# Tuning an antibody Fv against ThiS

The target is thiamine biosynthesis protein ThiS from unclassified Deltaproteobacteria.

Target sequence: MQITINGESRTVEGSPNLSELVQSLGLQVSATVIERNGEIVDKSQFEQIQVEPGDQLELVRFVGGG

Starting Fv, with VH and VL each numbered sequentially: VH: QVQLVQSGAEVKKPGSSVKVSCKASGGSLYNFGISWVRQAPGQGLEWMGWIFARIDLTNYAQKFQGRVIITADESSNTAYMELNSLKSEDTAVYYCAKGAYDENDLVIITDIAIFDIWGQGTMVTVSS VL: DIVLTQTPLSLPVSLGDQASISCRSSQSVVDSDGDTYLHWYLQKPGQSPKLLIYKVSNRASGVPDRFSGSGSGTDFTLKISRVEAEDLGVYFCSQGDDGGTLTFGAGTKLELK

Folding the sequences together gives this model.
Amino acid sequence: MQITINGESRTVEGSPNLSELVQSLGLQVSATVIERNGEIVDKSQFEQIQVEPGDQLELVRFVGGG
Amino acid sequence: QVQLVQSGAEVKKPGSSVKVSCKASGGSLYNFGISWVRQAPGQGLEWMGWIFARIDLTNYAQKFQGRVIITADESSNTAYMELNSLKSEDTAVYYCAKGAYDENDLVIITDIAIFDIWGQGTMVTVSS
Amino acid sequence: DIVLTQTPLSLPVSLGDQASISCRSSQSVVDSDGDTYLHWYLQKPGQSPKLLIYKVSNRASGVPDRFSGSGSGTDFTLKISRVEAEDLGVYFCSQGDDGGTLTFGAGTKLELK
Repeated sequence: MQITINGESRTVEGSPNLSELVQSLGLQVSATVIERNGEIVDKSQFEQIQVEPGDQLELVRFVGGG
Repeated sequence: QVQLVQSGAEVKKPGSSVKVSCKASGGSLYNFGISWVRQAPGQGLEWMGWIFARIDLTNYAQKFQGRVIITADESSNTAYMELNSLKSEDTAVYYCAKGAYDENDLVIITDIAIFDIWGQGTMVTVSS
Repeated sequence: DIVLTQTPLSLPVSLGDQASISCRSSQSVVDSDGDTYLHWYLQKPGQSPKLLIYKVSNRASGVPDRFSGSGSGTDFTLKISRVEAEDLGVYFCSQGDDGGTLTFGAGTKLELK
């Protein structure tokens, strides 16, 4: 499926949830803030939200906060 | 190289508000955090809050919660700090400061607590 | 909030002296990634603060190697091996690892005897 991550188009295989996506990119879930389609996603929801075609994601790692 | 240029000095009456601007050049405000730090005459540094405009995320020091509003305008590449209900104790030089950041093609990494570039400061005087 | 206590508050020196400034935190400034978020700034008279040292011991760009930082736990030190006239001013330590609340020490004024 095609999604946007930090302004760049990417092809994502399968149907990962947000936690699986973050991990597949080599990122720590606990240190990652996700804005999905203009809304900041609560970390408790990462395993419950499936990535969908056309999703627009911003992934930000905050150093000093995680 | 990023530079931060702040608006000019202001004289205010108690009970009023002030809005200080901080214009970035040499880089997009969208990619790094901006903190506001003040210094009363003859005193040390006091952190007020930060904004990371890319995801419209703010964090305020508890002392200023409810009185300070930090915003940013991406189109003008400018951050703002508004301090309400001014008191004489708010007389200070107000600085904006850029957080360090690094970017790769997967994620934006922000080190918002390390202030690598500072604005020139804006003197705000609160007197009757 | 984490309190940073700097000593001394005033440090009179002669040019060429070695200088040492202490910063002690009320609790650990090590974050969950194992880094220590303790930083040093210099504010020269009439100027904005400037970053000197980040994460205990890393010199910022353009900072001479006569400046060094060290420490661990809650006890941190900034050293200047040979004080020059351009080093005079107020030195602040800072921290920012604890939920995004940033604090500064009260400052140490490095001044000529």

All structures and binding outcomes here are computational predictions, and none has been measured.

## 1. VH I109->L and VL S32->E

Consider VH I109->L in CDR-H3 with VL S32->E in CDR-L1. Predicted affinity is about the same as for the starting design. Neither Fv can be placed reliably on the target, so there are no contacts to interpret, and the start remains the current lead.

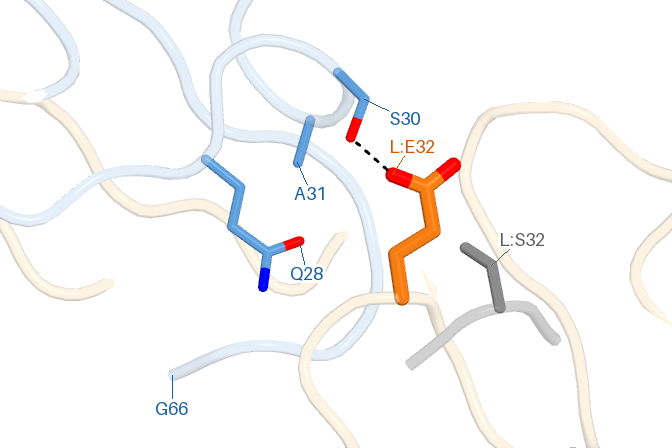
VL S32->E near target Q28, S30, A31 and G66, with the old side chain gray, the new one orange and target residues blue. Dashes in these pictures mark polar contacts in a single prediction; some don't hold up in repeat predictions, and the text doesn't count them.

## 2. VH I112->L

The VH I112->L form is predicted to bind better than the current lead, and replaces it. A defined complex emerges, with this CDR-H3 leucine against target F62. Leucine branches farther from the backbone than isoleucine, which may help it fit the aromatic ring.

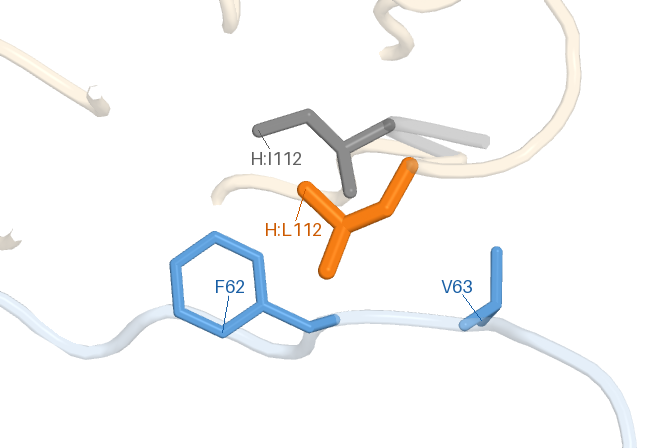
VH I112->L with target F62 and V63.

## 3. VH D105->N

VH D105->N, in CDR-H3, leaves the predicted association essentially unchanged, and the lead stays. The aspartate only grazes target I5 and R10, while asparagine finds no lasting partner. VH I108 also loses contact with target V60. Neither that contact nor the negative charge seems important here.

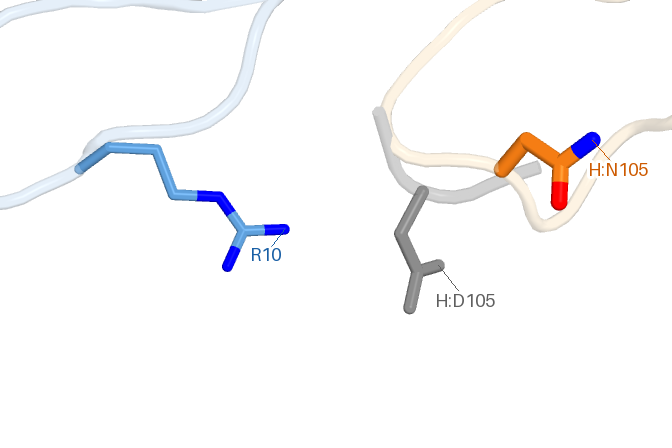
VH D105->N with target R10.

## 4. VH F52->L and V107->I

Set against the current lead, VH F52->L with V107->I gives inferior predicted binding. In CDR-H2, VH F52 covers target V60 and F62, whereas leucine merely brushes V60. In CDR-H3, VH I107 keeps valine's contacts with target L27 and L59 but loses V60 and R61. VH I108 also loses its backbone hydrogen bond to target L59. Removing the ring may loosen this hydrophobic patch, though the pair does not isolate a cause.

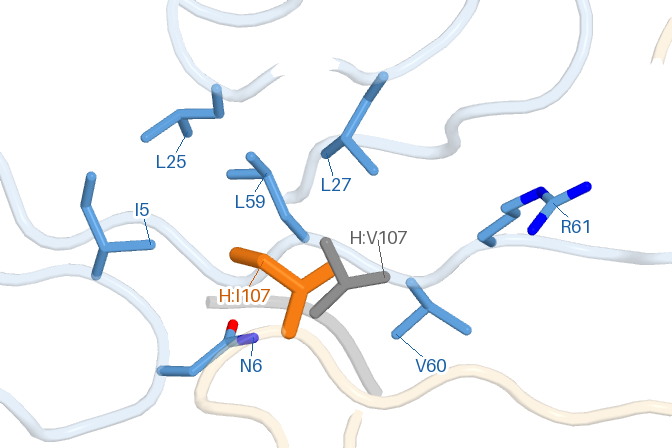
VH V107->I with target L27, L59, V60 and R61.

## 5. VH D105->N, I108->L and VL D98->E

With VH D105->N, VH I108->L and VL D98->E, predicted affinity is neither raised nor lowered, so the lead stays. VH L108 preserves the backbone bonds to target L59 and R61 but leaves N6, and VH N105 has no stable contact. In CDR-L3, the longer VL E98 gains a salt bridge to target R61. Gains and losses may cancel.

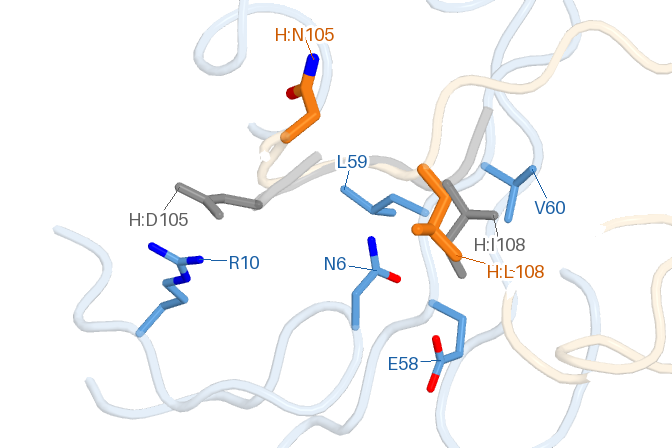
VH I108->L and D105->N with target N6, R10, L59 and V60.

## 6. VL Y37->L and D97->N

The VL Y37->L, D97->N form performs far worse than the current lead in prediction, and no reliable complex remains. In the lead, VL Y37 in CDR-L1 lies against target V63 and G64, while VL D97 only skims G65 and G66. Losing the broad tyrosine ring is the likelier cause, but neither substitution is tested alone.

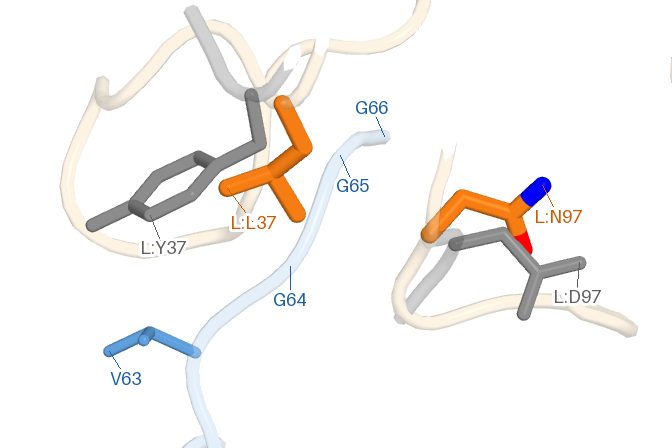
VL D97->N and Y37->L laid onto the earlier design's pose, with target V63 through G66.

## 7. VH D105->G and VL G96->S

VH D105->G with VL G96->S weakens the predicted association. VL G96 in CDR-L3 lightly touches target G64 and G65, and serine adds hydrogen bonds to the V63 and G65 backbone. However, VH G105 has no lasting contact, and VH T110 loses its backbone bond to target V63. The new bonds may come at the expense of CDR-H3 alignment.

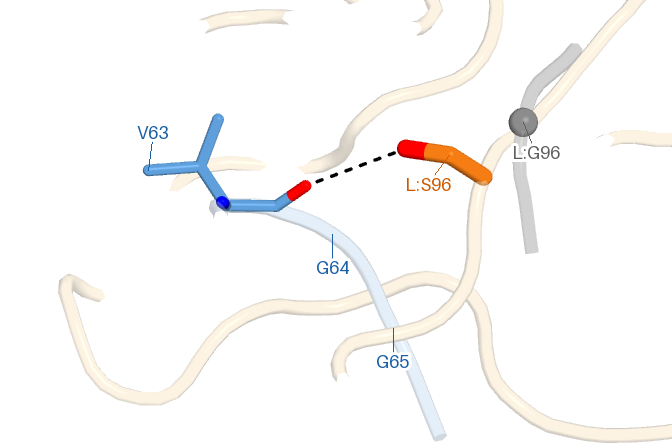
VL G96->S with target V63, G64 and G65.

## 8. VH I108->L, VL G96->A and G100->R

Combining VH I108->L with VL G96->A and G100->R gives predicted binding inferior to the lead's, with no dependable placement. In the lead, VH I108 contacts target N6 and V60 and bonds to the L59 and R61 backbone. VL G96 borders the target's glycine tail, and VL G100, also in CDR-L3, is unengaged. The contacts cannot identify the responsible substitution.

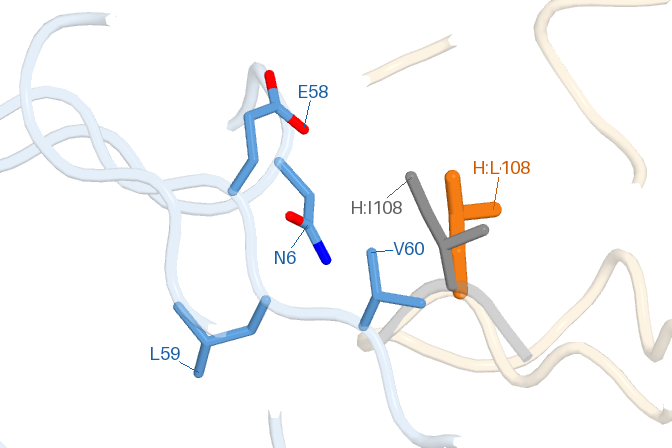
VH I108->L with target N6, E58, L59 and V60.

## 9. VH D105->N, I108->L and VL G100->R

Consider VH D105->N, VH I108->L and VL G100->R together. Predicted affinity falls. VH N105 gains a backbone hydrogen bond to target R10, and VL R100 finds no partner. VH L108 keeps its backbone bonds but loses contact with target N6 and V60. Variant 5 shares both VH substitutions and holds level, so the difference lies in having VL R100 instead of VL E98.

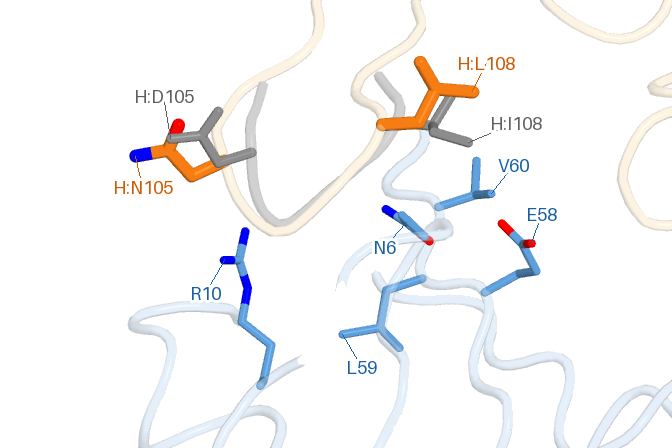
VH I108->L and D105->N with target N6, R10, L59 and V60.

## 10. VH L112->K, VL D31->N and G96->F

The form carrying VH L112->K, VL D31->N and VL G96->F is predicted to bind far worse than the lead, and its placement becomes uncertain. Lysine puts a charge where leucine meets target F62. Asparagine removes the charge behind a CDR-L1 salt bridge to target R61, and phenylalanine adds bulk beside target G64 and G65. Any of these could contribute.

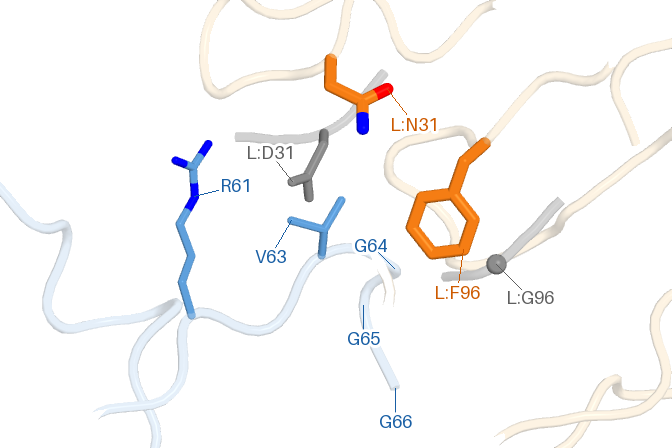
VL D31->N and G96->F with target R61, V63, G64 and G65.

## 11. VH I108->Y and VL G96->H

VH I108->Y with VL G96->H greatly weakens the predicted association and leaves no defined complex. Both introduce rings where the lead approaches the target backbone, at L59 and R61 for VH I108 and at the tail for VL G96. Crowding at either site is plausible.

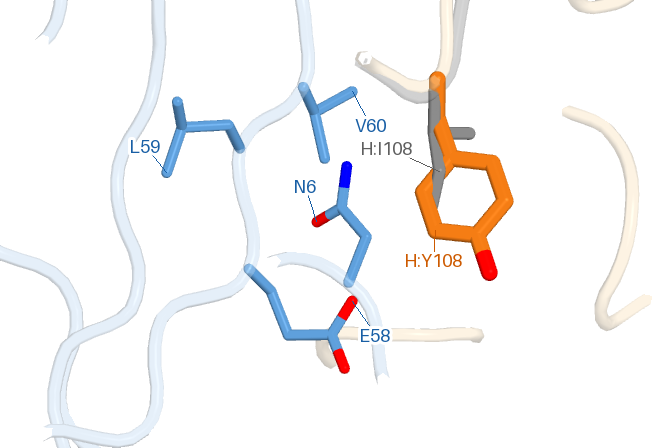
VH I108->Y with target N6, E58, L59 and V60.

## 12. VH L106->G and I108->L

Against the current lead, VH L106->G with I108->L shows inferior predicted binding and no settled position. The lead's VH L106 rests on target R10 and L25 and makes a backbone hydrogen bond to N6. Glycine removes the side chain and may make CDR-H3 too flexible, although VH L108 could also contribute.

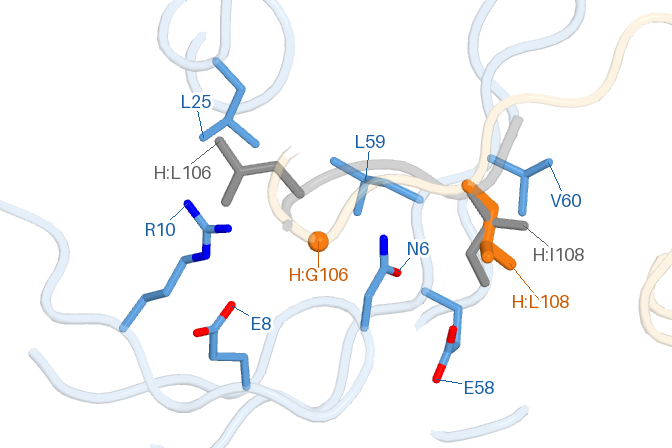
VH L106->G and I108->L with target N6, R10, L25 and V60.

## 13. VH F52->L, VL S28->Y and D97->L

With VH F52->L, VL S28->Y and VL D97->L, predicted affinity is lowered and the complex becomes uncertain. VL S28 in CDR-L1 and VL D97 only graze the target's tail, whereas VH F52 covers target V60 and F62. This second decline involving VH L52 suggests the ring matters, without proving it.

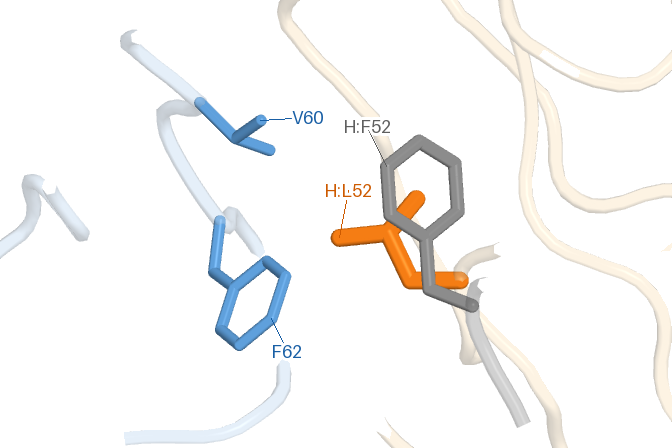
VH F52->L with target V60 and F62.

## 14. VH L57->F, I108->M and VL S28->N

The VH L57->F, VH I108->M, VL S28->N form is predicted to perform worse than the lead and cannot be placed reliably. VH L57 in CDR-H2 already meets target F62, so a ring may overfill that space. Methionine lacks the beta branching that may steady VH I108 along the target strand. VL S28 has only a marginal contact, and the effects cannot be separated.

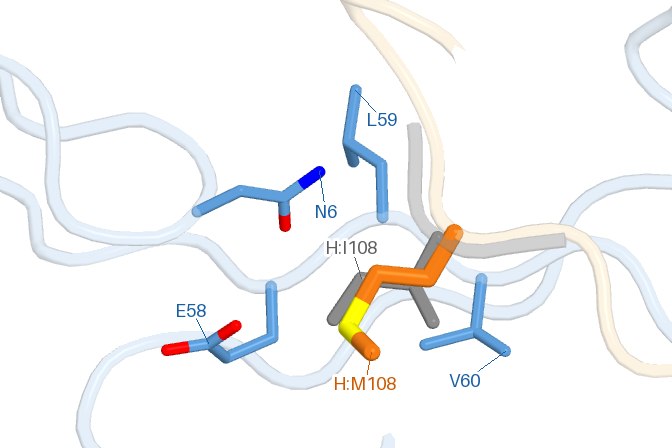
VH I108->M with target N6, E58, L59 and V60.

## 15. VL S32->D

VL S32->D alone weakens the predicted association, and the defined complex is lost. The serine only brushes target Q28, so its contacts do not explain the result. An extra charge beside VL D31 and D33 might disturb CDR-L1, although glutamate made no evident difference in the poorly placed variant 1.

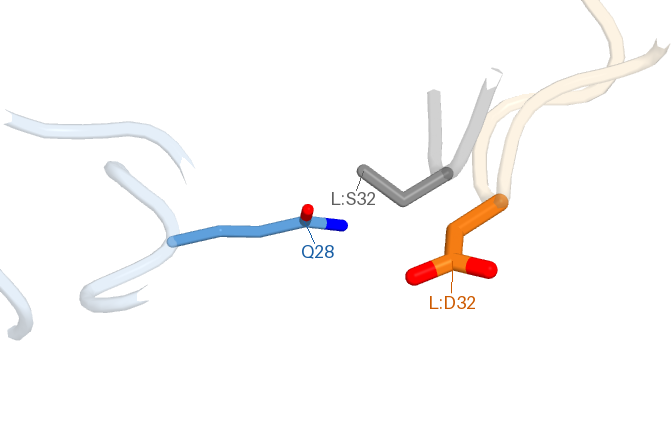
VL S32->D with target Q28.

## 16. VH T110->I, D111->Y and VL G100->R

VH T110->I, VH D111->Y and VL G100->R together give superior predicted binding and become the current lead. VH I110 retains the backbone bonds to target R61 and V63 and the contact with F62, while VH Y111 still meets V63. Less polar CDR-H3 side chains plausibly suit this greasy surface. VL R100 remains unengaged, but VH D105 gains a salt bridge to target R10. No substitution can be credited alone.

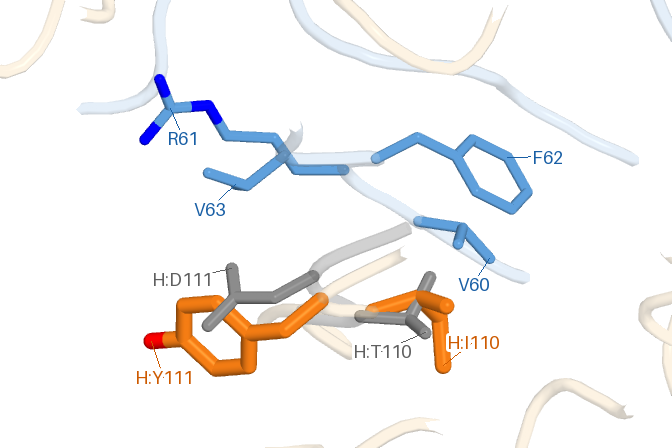
VH T110->I and D111->Y with target V60 through V63.

## 17. VH V107->I

Consider VH V107->I by itself. Predicted affinity rises, making this the current lead. Isoleucine keeps valine's contacts with target L27, L59 and V60 and also reaches R61, so its extra carbon probably fills spare space. This casts further suspicion on VH F52->L in variant 4, although the background differs.

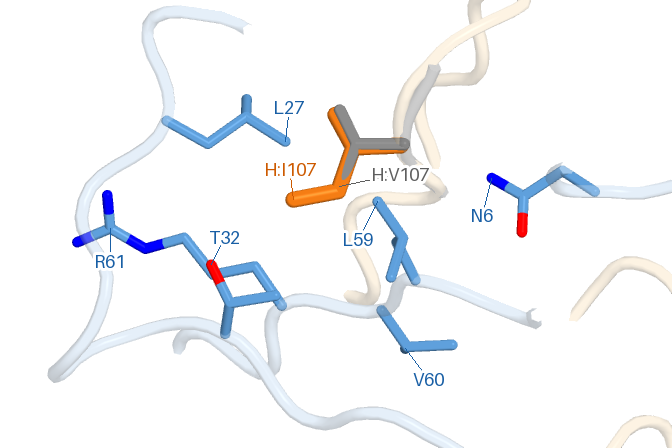
VH V107->I with target L27, L59, V60 and R61.

## 18. VH L106->V and VL G96->A

The VH L106->V, VL G96->A form is predicted to outperform the current lead and is kept. VH V106 retains the backbone bond to target N6. VL A96 keeps a backbone bond to target G65 but loses that to G64, and VH I109 gains contact with target V63. Valine and alanine may stiffen their loops, but their contributions are unresolved. VL A96 also appears in the weaker variant 8, so context matters.

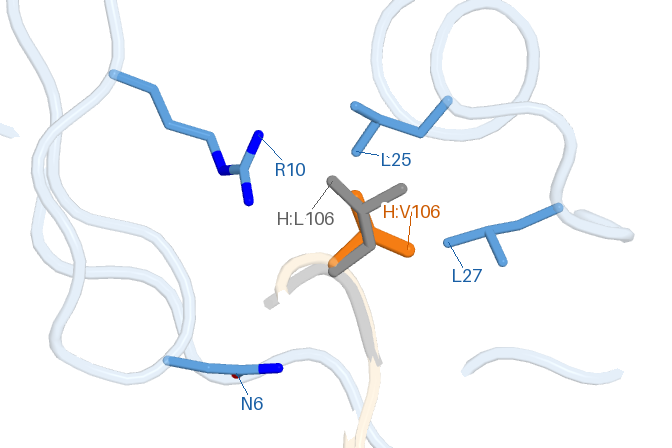
VH L106->V with target N6, R10, L25 and L27.

## What the predictions favor

Variant 18 is the best design overall, with a confidently modelled interface and far better predicted binding than the start. It carries VH L106->V, V107->I, T110->I, D111->Y and I112->L, plus VL G96->A and G100->R.

Final Fv: VH: QVQLVQSGAEVKKPGSSVKVSCKASGGSLYNFGISWVRQAPGQGLEWMGWIFARIDLTNYAQKFQGRVIITADESSNTAYMELNSLKSEDTAVYYCAKGAYDENDVIIIIYLAIFDIWGQGTMVTVSS VL: DIVLTQTPLSLPVSLGDQASISCRSSQSVVDSDGDTYLHWYLQKPGQSPKLLIYKVSNRASGVPDRFSGSGSGTDFTLKISRVEAEDLGVYFCSQADDGRTLTFGAGTKLELK

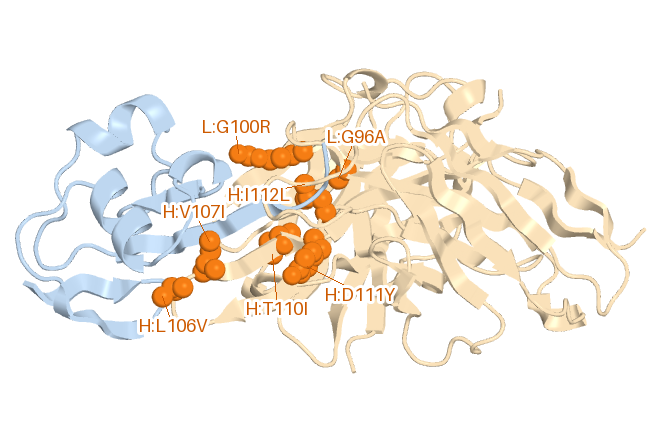
The final complex, with the target pale blue, the binder pale orange and side chains that differ from the start as orange spheres.

The predictions favor a hydrophobic CDR-H3 paired with the target strand from L59 to V63, through the backbones of VH I108, I110 and L112. Single substitutions support isoleucine at VH 107, beside target L27 and L59, and leucine at VH 112, beside target F62. Aromatic VH W50 and F52 and aliphatic VH I55 and L57 complete the cover over target V60 and F62.

Around this core, the models place complementary charges: VH R54 against target E58, VH D105 against R10, and VL D31 against R61. The target's V63 and glycine tail are met by the VL Y37 ring and by backbone bonds from VL V30, A96 and D98, with a small side chain at VL 96.

The predictions disfavor aspartate at VL 32. On the less certain evidence of combined substitutions, they also argue against removing the rings of VH F52 or VL Y37, adding rings at VH 108 or VL 96, neutralizing VL D31, or placing glycine at VH 106 or lysine at VH 112.